# Tuning a minibinder against a Flammeovirga mRNA interferase

The target is an mRNA interferase from Flammeovirga.

Target sequence: MKRGEIWLIDFDPSRGKEQKKVRPALIIGSDHLNGLPIRIILPITGTQRITHVAITASQDNGLIKDSFIDTVQIKSFSNERLIKKMGVIDNMTFAKVLAKVSHNLGLN

Starting binder: DPALFNFLTFAIAEIIAIMRTQHGDDGALRKFLAILRRHRREAGGKLSLDDILDVTVEFAERAVAATGGRDEALRARLAELRRVRAERRS

Predicted complex (target, then binder):
Amino acid sequence: MKRGEIWLIDFDPSRGKEQKKVRPALIIGSDHLNGLPIRIILPITGTQRITHVAITASQDNGLIKDSFIDTVQIKSFSNERLIKKMGVIDNMTFAKVLAKVSHNLGLN
Amino acid sequence: DPALFNFLTFAIAEIIAIMRTQHGDDGALRKFLAILRRHRREAGGKLSLDDILDVTVEFAERAVAATGGRDEALRARLAELRRVRAERRS
């Protein structure tokens, strides 16, 4: 489970008692943290928002439809939540994700 | 130095994710931004990468303290950030 991989993940409730949902997510955690039982992820959703990065479905990334990477709802999940690798993000889209994350953090 | 900038971006994002998901701190981003804004004000507007590293260390220190030092991932990240800062100061 490496940075840049897209996985189908069983999400815990983000707040309160939400029903768990299985959906795609992008792994952004550092690979040198792989010895820890958790991963840092960004959810992938069908909803376009100004804070989200568009990603075109492809054979390489494994998405079924064009989607959006939520750069705001950064989450940490145990490795047990990762169900199946879908694919790998392309370098250009990953660069856009990093730029948006750094912008959201006020670093630009 | 793009490598340092990306490293800091990932470190800050990781701390926020851990605080939100493992410790229920929905205000973690807001807390980071408050530290960043204070340092910007004190510096007269612009922060160097070393200034952002100092901000990141302070954020990590507060996160470790808020979790009683019990979160291994946060402690590991703080230790790494301190090593990077020490290396750049020598």

Every structure here is a modeled complex, and every binding outcome is a prediction drawn from it rather than a measurement.

## Helices 1 and 2 at the edges of the site

Step 1 makes the mutations N6L and R20F in the binder's helix 1. N6 rests against target L98, and R20 hydrogen-bonds to the backbone of target V72. The predicted effect is strongly negative. The model cannot place this variant reliably, so there are no new contacts to read. Phenylalanine cannot supply arginine's hydrogen bond, but either mutation could be responsible.

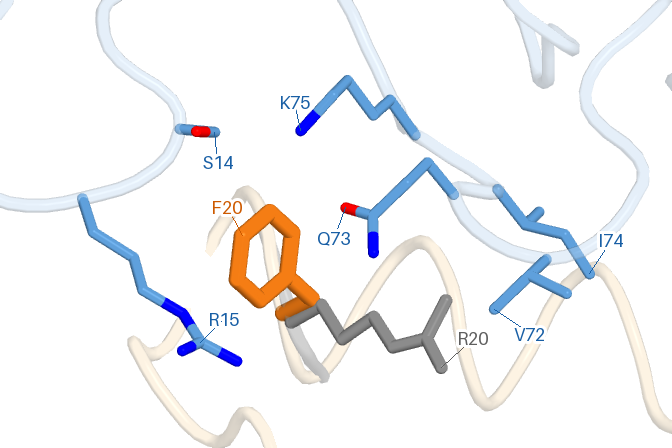
R20F overlaid on the earlier pose near target V72, Q73 and I74, with the old side chain gray, the new one orange and target residues blue. The close-ups each come from a single predicted structure, whose polar contacts are dashed; the discussion ignores those that don't recur across predictions.

Step 2 pairs D26K, at a loop position with no regular target contact, with L33M in helix 2, where leucine grazes target N104, L105 and G106. The variant ranks far below the start. No dependable pose emerges, and such light original contacts do not explain why.

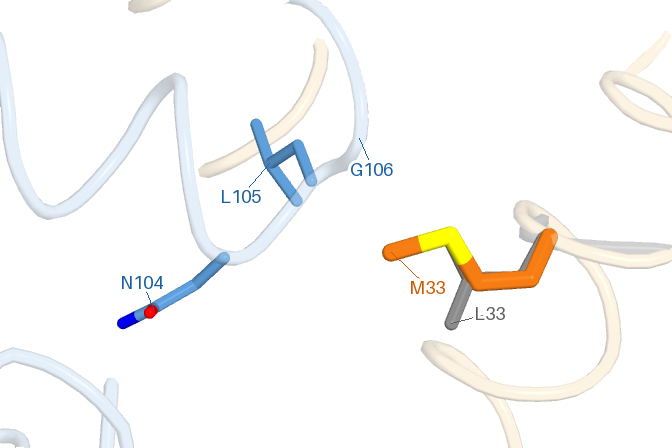
L33M overlaid on the earlier pose beside target N104, L105 and G106.

Step 3 tries Q22L and E72D. Q22 hydrogen-bonds to both the backbone and side chain of target S76, while E72 in helix 4 leans on target L36. By the model, this design is much less likely to bind. L22 only brushes target I38 and D72 has no stable partner, although binder E14 gains a salt bridge to target R3. Both mutated sites lose contacts, but whether those losses cause the drop is unclear.

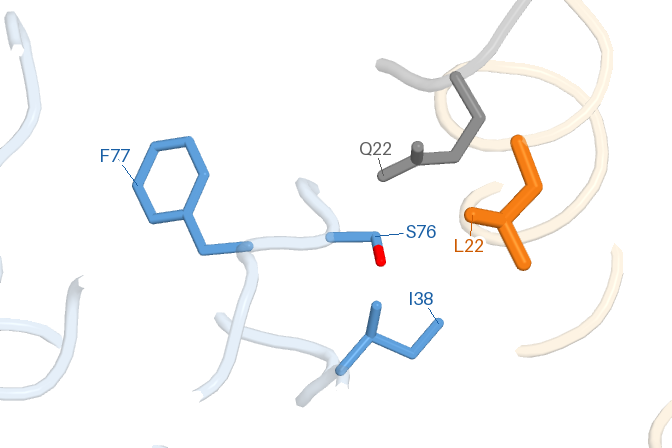
Q22L with target I38, S76 and F77.

Step 4 introduces L33Q and E72P, replacing the leucine that skims target N104 to G106 and the glutamate against target L36. The predicted effect is positive, and this becomes the current lead. Q33 hydrogen-bonds to the backbone of target N104, and binder L29 and L36 now pack against target L105 and L107, respectively. P72 makes no consistent contact. The glutamine amide may help seat helix 2 by pairing with exposed backbone, though proline could contribute too.

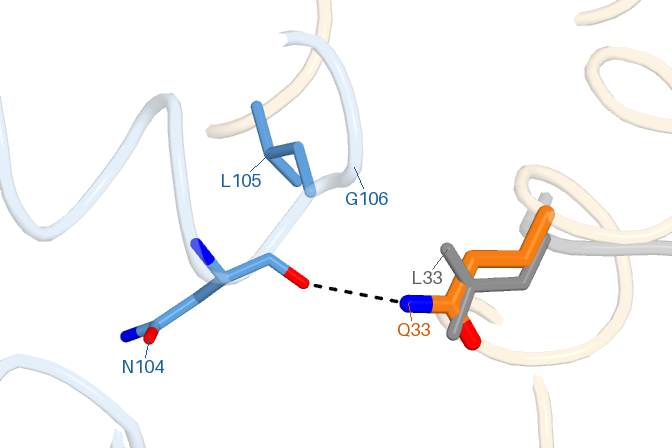
L33Q with target N104, L105 and G106.

## The hydrophobic face and its borders

Step 5 combines F5Y, F10H, E14Y and L36M. F5 lies against target S102 and L107, F10 against target R3, F94 and L98, E14 against target L33 and I40, and binder L36 against target G106 and L107. The set ranks lower than the current lead. Y5 keeps its partners, but H10 barely reaches the target, Y14 retains only target I40, and M36 only target G106. Thinner hydrophobic packing is a plausible cause.

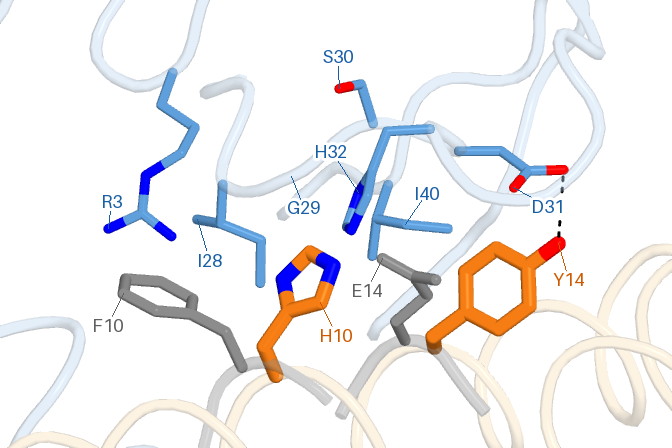
E14Y and F10H near target R3, I28, G29 and I40.

Step 6 makes L36M, R40F, A73F and R77N. Binder L36 covers target G106 and L107, and R40 hydrogen-bonds to that glycine's backbone. In helix 4, A73 grazes target L36 and I38, and R77 grazes target S30. Together they are predicted to diminish binding sharply. The complex is too uncertain to inspect, but losing the R40 bond or adding a ring at position 73 could be costly.

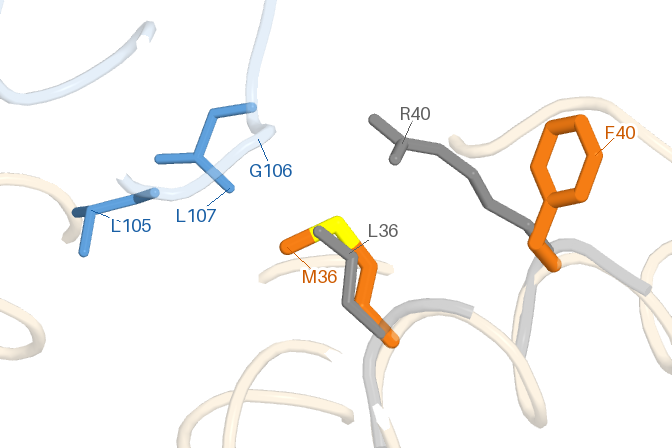
L36M and R40F overlaid on the earlier pose by target L105, G106 and L107.

Step 7 changes helix 1 with F10M, E14P, A17L and Q22M. F10 touches target R3, F94 and L98, and E14 touches target L33 and I40. A17 nestles against target I40, I74 and K75, and Q22 bonds to target S76. The design ranks far lower, with no credible placement. Proline tends to break a helix, and leucine may be too large for position 17, though neither is tested alone.

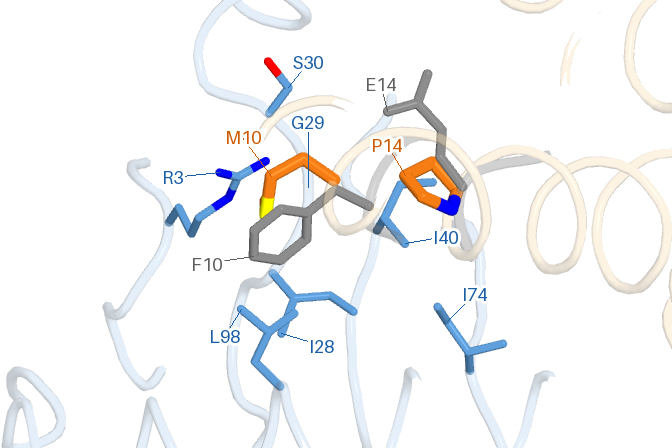
F10M and E14P overlaid on the earlier pose near target R3, I40 and L98.

Step 8 brings F5L, N6T, A13I and T21Q. F5 meets target S102 and L107, N6 meets target L98, and A13 lightly touches target I74, V101 and L105. T21 bonds to the backbone of target S76 and contacts target F77. The predicted effect is negative. I13 packs against target I28, I74 and L105, but L5 and T6 make less contact, Q21 lacks the backbone bond, and binder A17 loses target I74 and K75. Extra bulk at position 13 may lift the neighboring helix turn away.

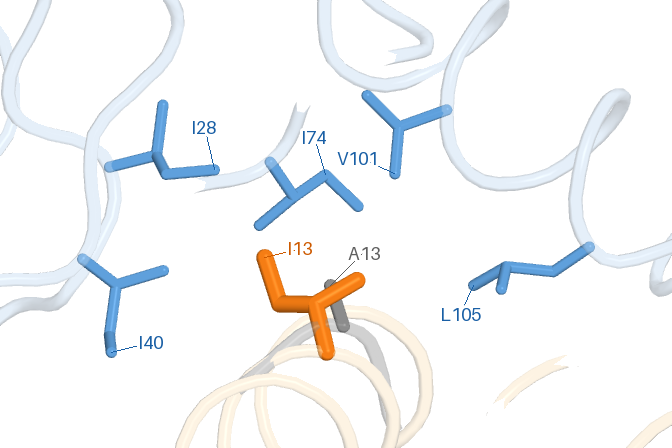
A13I among target I28, I40, I74, V101 and L105.

Step 9 tests A17N, Q22K, L29K and R77M. A17 sits on target I40, I74 and K75, Q22 bonds to target S76, L29 lies on target L105, and R77 skims target S30. The model finds this variant far less likely to bind and offers no trustworthy pose. Putting an amide and a charge against hydrophobic surface, at positions 17 and 29, probably costs them favorable contact with water.

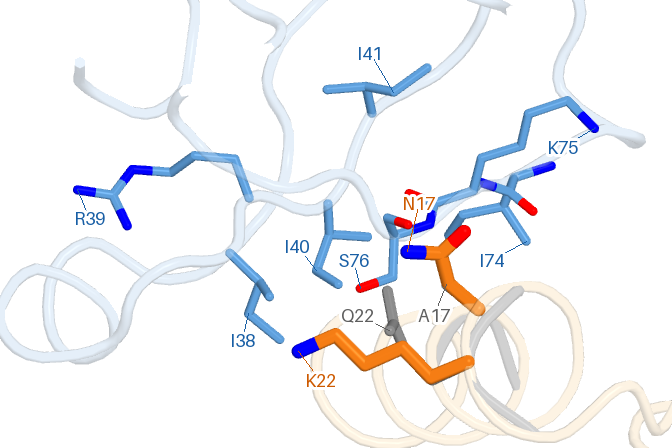
A17N and Q22K overlaid on the earlier pose near target I40, I74 and S76.

Step 10 groups F5Y, I12M, Q33H and R77M. F5 contacts target S102 and L107, I12 contacts target L105 and L107, Q33 bonds to the backbone of target N104, and R77 just reaches target S30. The predicted effect is strongly negative. The binder moves to another surface, with Y5 and M12 against target I64 and H33 bonded to the backbones of target S58 and L63. This suggests the original fit is disrupted, without revealing which mutation does it.

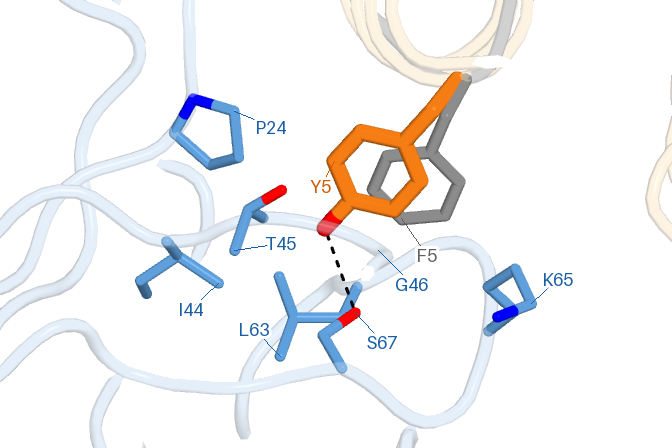
F5Y near target P24, T45, K65 and S67, with the old binder overlaid on the variant's pose.

Step 11 makes A17G and L29E, changing the alanine on target I40, I74 and K75 and the leucine on target L105. The pair is predicted to diminish binding greatly, and the model settles on no reliable arrangement. Glycine removes a packing methyl group and loosens helices, while glutamate is a poor partner for leucine. Either could account for the result.

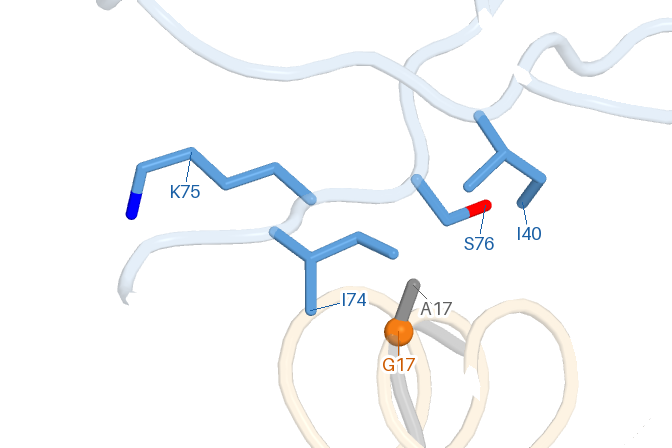
A17G overlaid on the earlier pose beside target I40, I74, K75 and S76.

## Along the flanks of helix 1

Step 12 tries I18M and R20K. I18 rests on target I40, and R20 bonds to the backbone of target V72. The ranking is essentially unchanged, so the step 4 design remains the current lead. M18 shifts to target I38, K20 loses the bond, and binder E14 gains a salt bridge with target R3. Gains may offset losses, or the R20 bond may simply matter little.

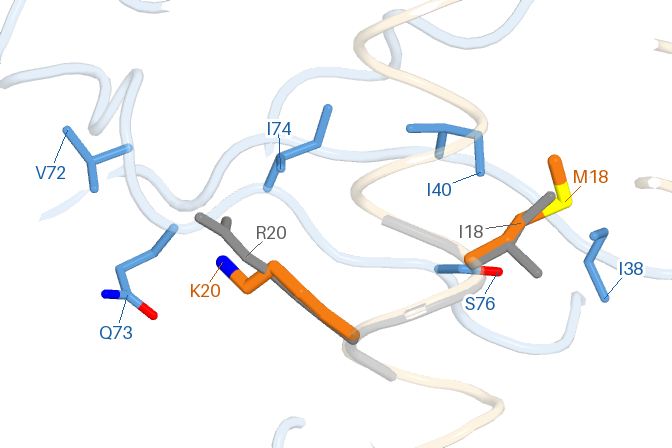
I18M and R20K with target I38, I40, V72 and I74.

Step 13 applies F10I and T21S. F10 packs against target R3, F94 and L98, while T21 bonds to the backbone of target S76 and touches target F77. The pair is predicted to boost binding, and both mutations join the current lead. I10 trades target F94 for G29, which binder E14 now also touches. S21 keeps the backbone bond but gives up target F77. Smaller side chains may let helix 1 settle closer, although their separate effects are unknown.

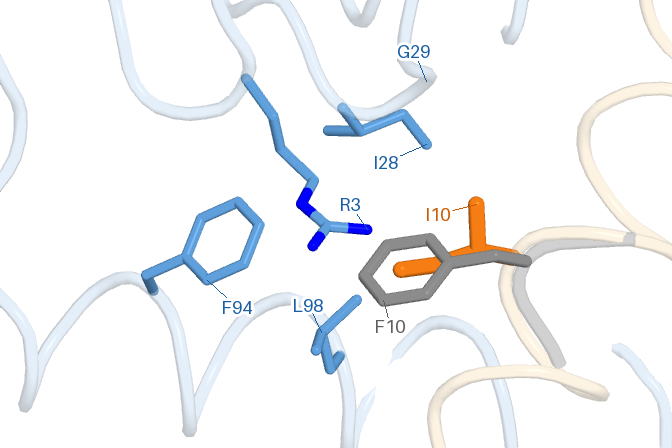
F10I with target R3, I28, G29, F94 and L98.

Step 14 pairs F5Y with A76V. F5 lies against target S102 and L107, and A76 in helix 4 has no lasting target contact. The predicted effect is neutral, and neither is kept. Y5 adds a hydrogen bond to target S102, and V76 reaches target L36. These additions may be too exposed to pay off, since surface hydrogen bonds compete with water.

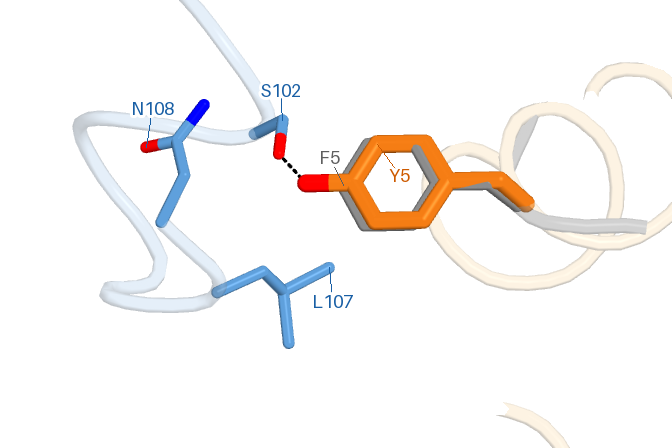
F5Y with target S102, L107 and N108.

Step 15 makes L4F and A11L in helix 1, T67V in helix 3 and R70K in a loop. None of the original residues touches the target consistently. The variant ranks higher and becomes the current lead. Of the new residues, only L11 even grazes the target, at S30, while binder R77 now packs against target L33. The contacts explain little here, and better packing within the binder is only a possibility.

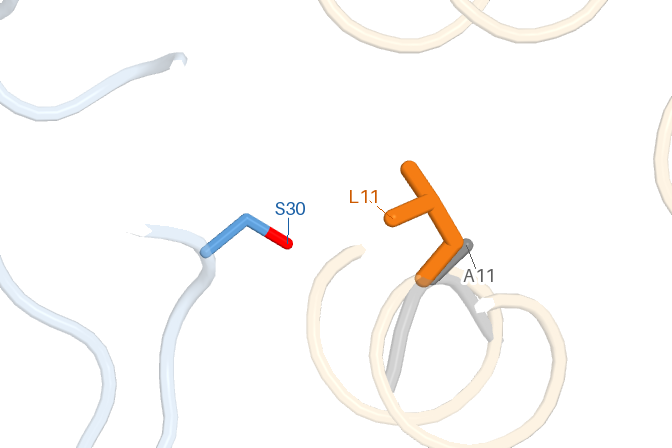
A11L beside target S30.

Step 16 combines I10F with Q22A. I10 contacts target R3, G29 and L98, and Q22 hydrogen-bonds to target S76. By the model, the variant is about as likely to bind, so the current lead stands. F10 regains target F94, A22 barely meets target S76, and binder E14 forms a salt bridge to target R3. In this background, neither isoleucine at position 10 nor the Q22 bonds appear essential, though compensation is possible.

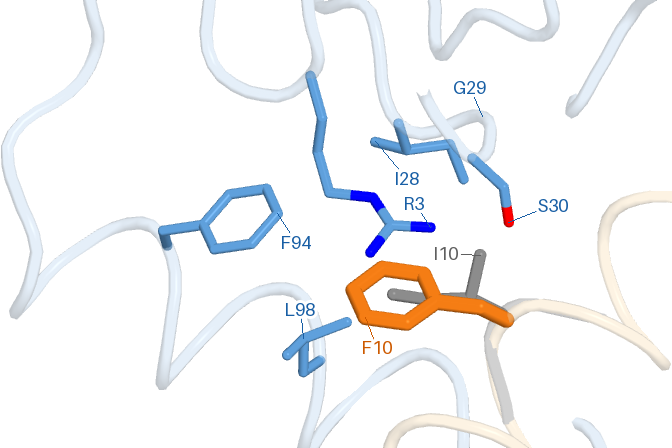
I10F with target R3, G29, F94 and L98.

## The middle of helix 1, over target I40 and I74

Step 17 introduces A17V and I18V. A17 fits against target I40, I74 and K75, and I18 against target I38 and I40. The predicted effect is negative. V17 keeps those partners and adds target S76, but V18 loses its hold. Binder E14 no longer bonds to target S30, and R20 and S21 lose their bonds to the target backbone, although S21 and Q33 find new ones. Valine may be too bulky at position 17 and too short at 18, shifting the helix.

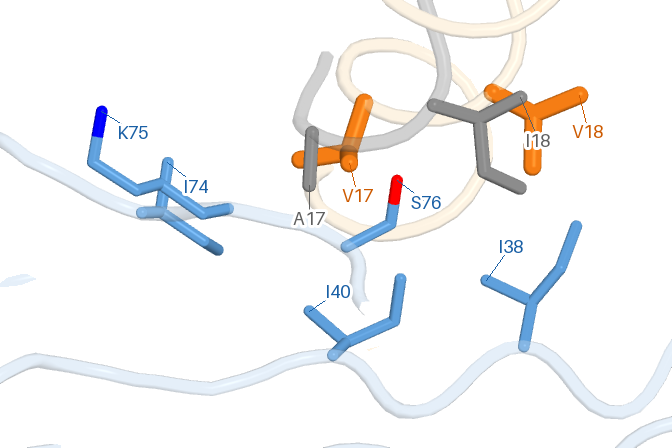
A17V and I18V with target I38, I40, I74, K75 and S76.

Step 18 makes E14D and L36F. E14 packs against target G29 and I40 and hydrogen-bonds to the backbone and side chain of target S30. Binder L36 covers target G106 and L107. This design ranks lower. D14 retains only target I40, and F36 only target L107. Aspartate keeps the charge but seems too short to reach the serine, and the rigid ring may fit less well than leucine.

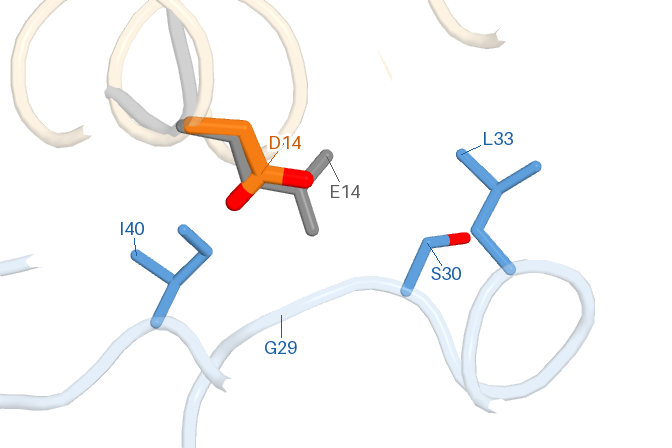
E14D with target G29, S30, L33 and I40.

Step 19 tests A13Y and A73Y. A13 lightly touches target I74 and V101, and A73 rests on target I38. The mutations are predicted to diminish binding. Y13 packs against target I74, V101 and L105 and bonds to target N104 and the T71 backbone. However, Y73 moves to target L36, and binder Q22 loses its backbone bond to target S76. As in step 8, enlarging position 13 adds local contacts but may disturb the wider fit, and Y73 may share the blame.

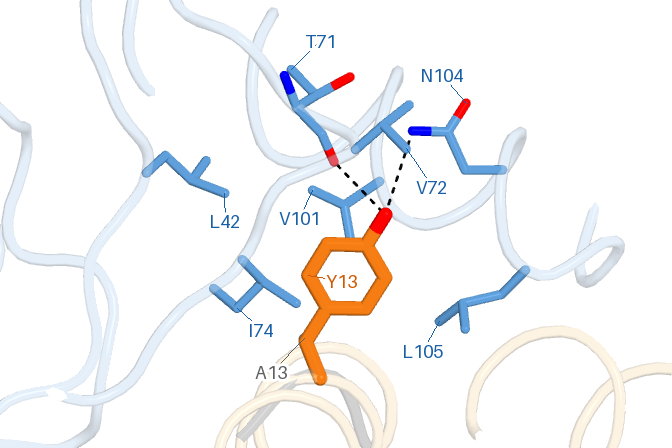
A13Y with target T71, I74, V101, N104 and L105.

## The whole interface

The best design comes from step 15 and ranks far higher than the start. It carries L4F, F10I, A11L, T21S, L33Q, T67V, R70K and E72P.

Final binder: DPAFFNFLTILIAEIIAIMRSQHGDDGALRKFQAILRRHRREAGGKLSLDDILDVTVEFAERAVAAVGGKDPALRARLAELRRVRAERRS

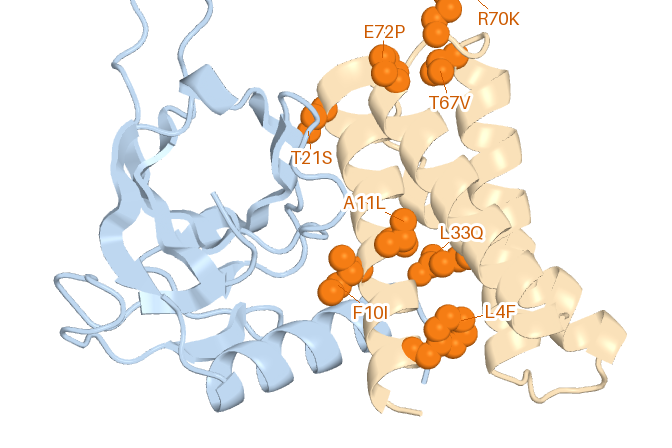
The final complex, with the target pale blue, the binder pale orange and side chains that differ from the start as orange spheres.

The predictions favor a helix 1 that lies close against the target's hydrophobic face. That means alanine at binder positions 13 and 17, near target I74, surrounded by larger nonpolar groups: an aromatic ring at 5, isoleucine or phenylalanine at 10, isoleucine at 12, and isoleucine or methionine at 18. On helix 2, L29, F32 and L36 cover target L105 to L107.

Around this core, the favored designs use polar side chains that reach the target's backbone: E14 to target S30, S21 to target S76, Q33 to target N104 and R40 to target G106. The bonds from binder R20 and Q22 look more negotiable.

Because mutations come in groups, the warnings are inferences. The predictions disfavor bulk at binder positions 13, 17 and 73, proline or glycine in the middle of helix 1, charge at 29, and replacing E14 or L36. They favor preserving the close fit of both helices over adding contacts at any one position.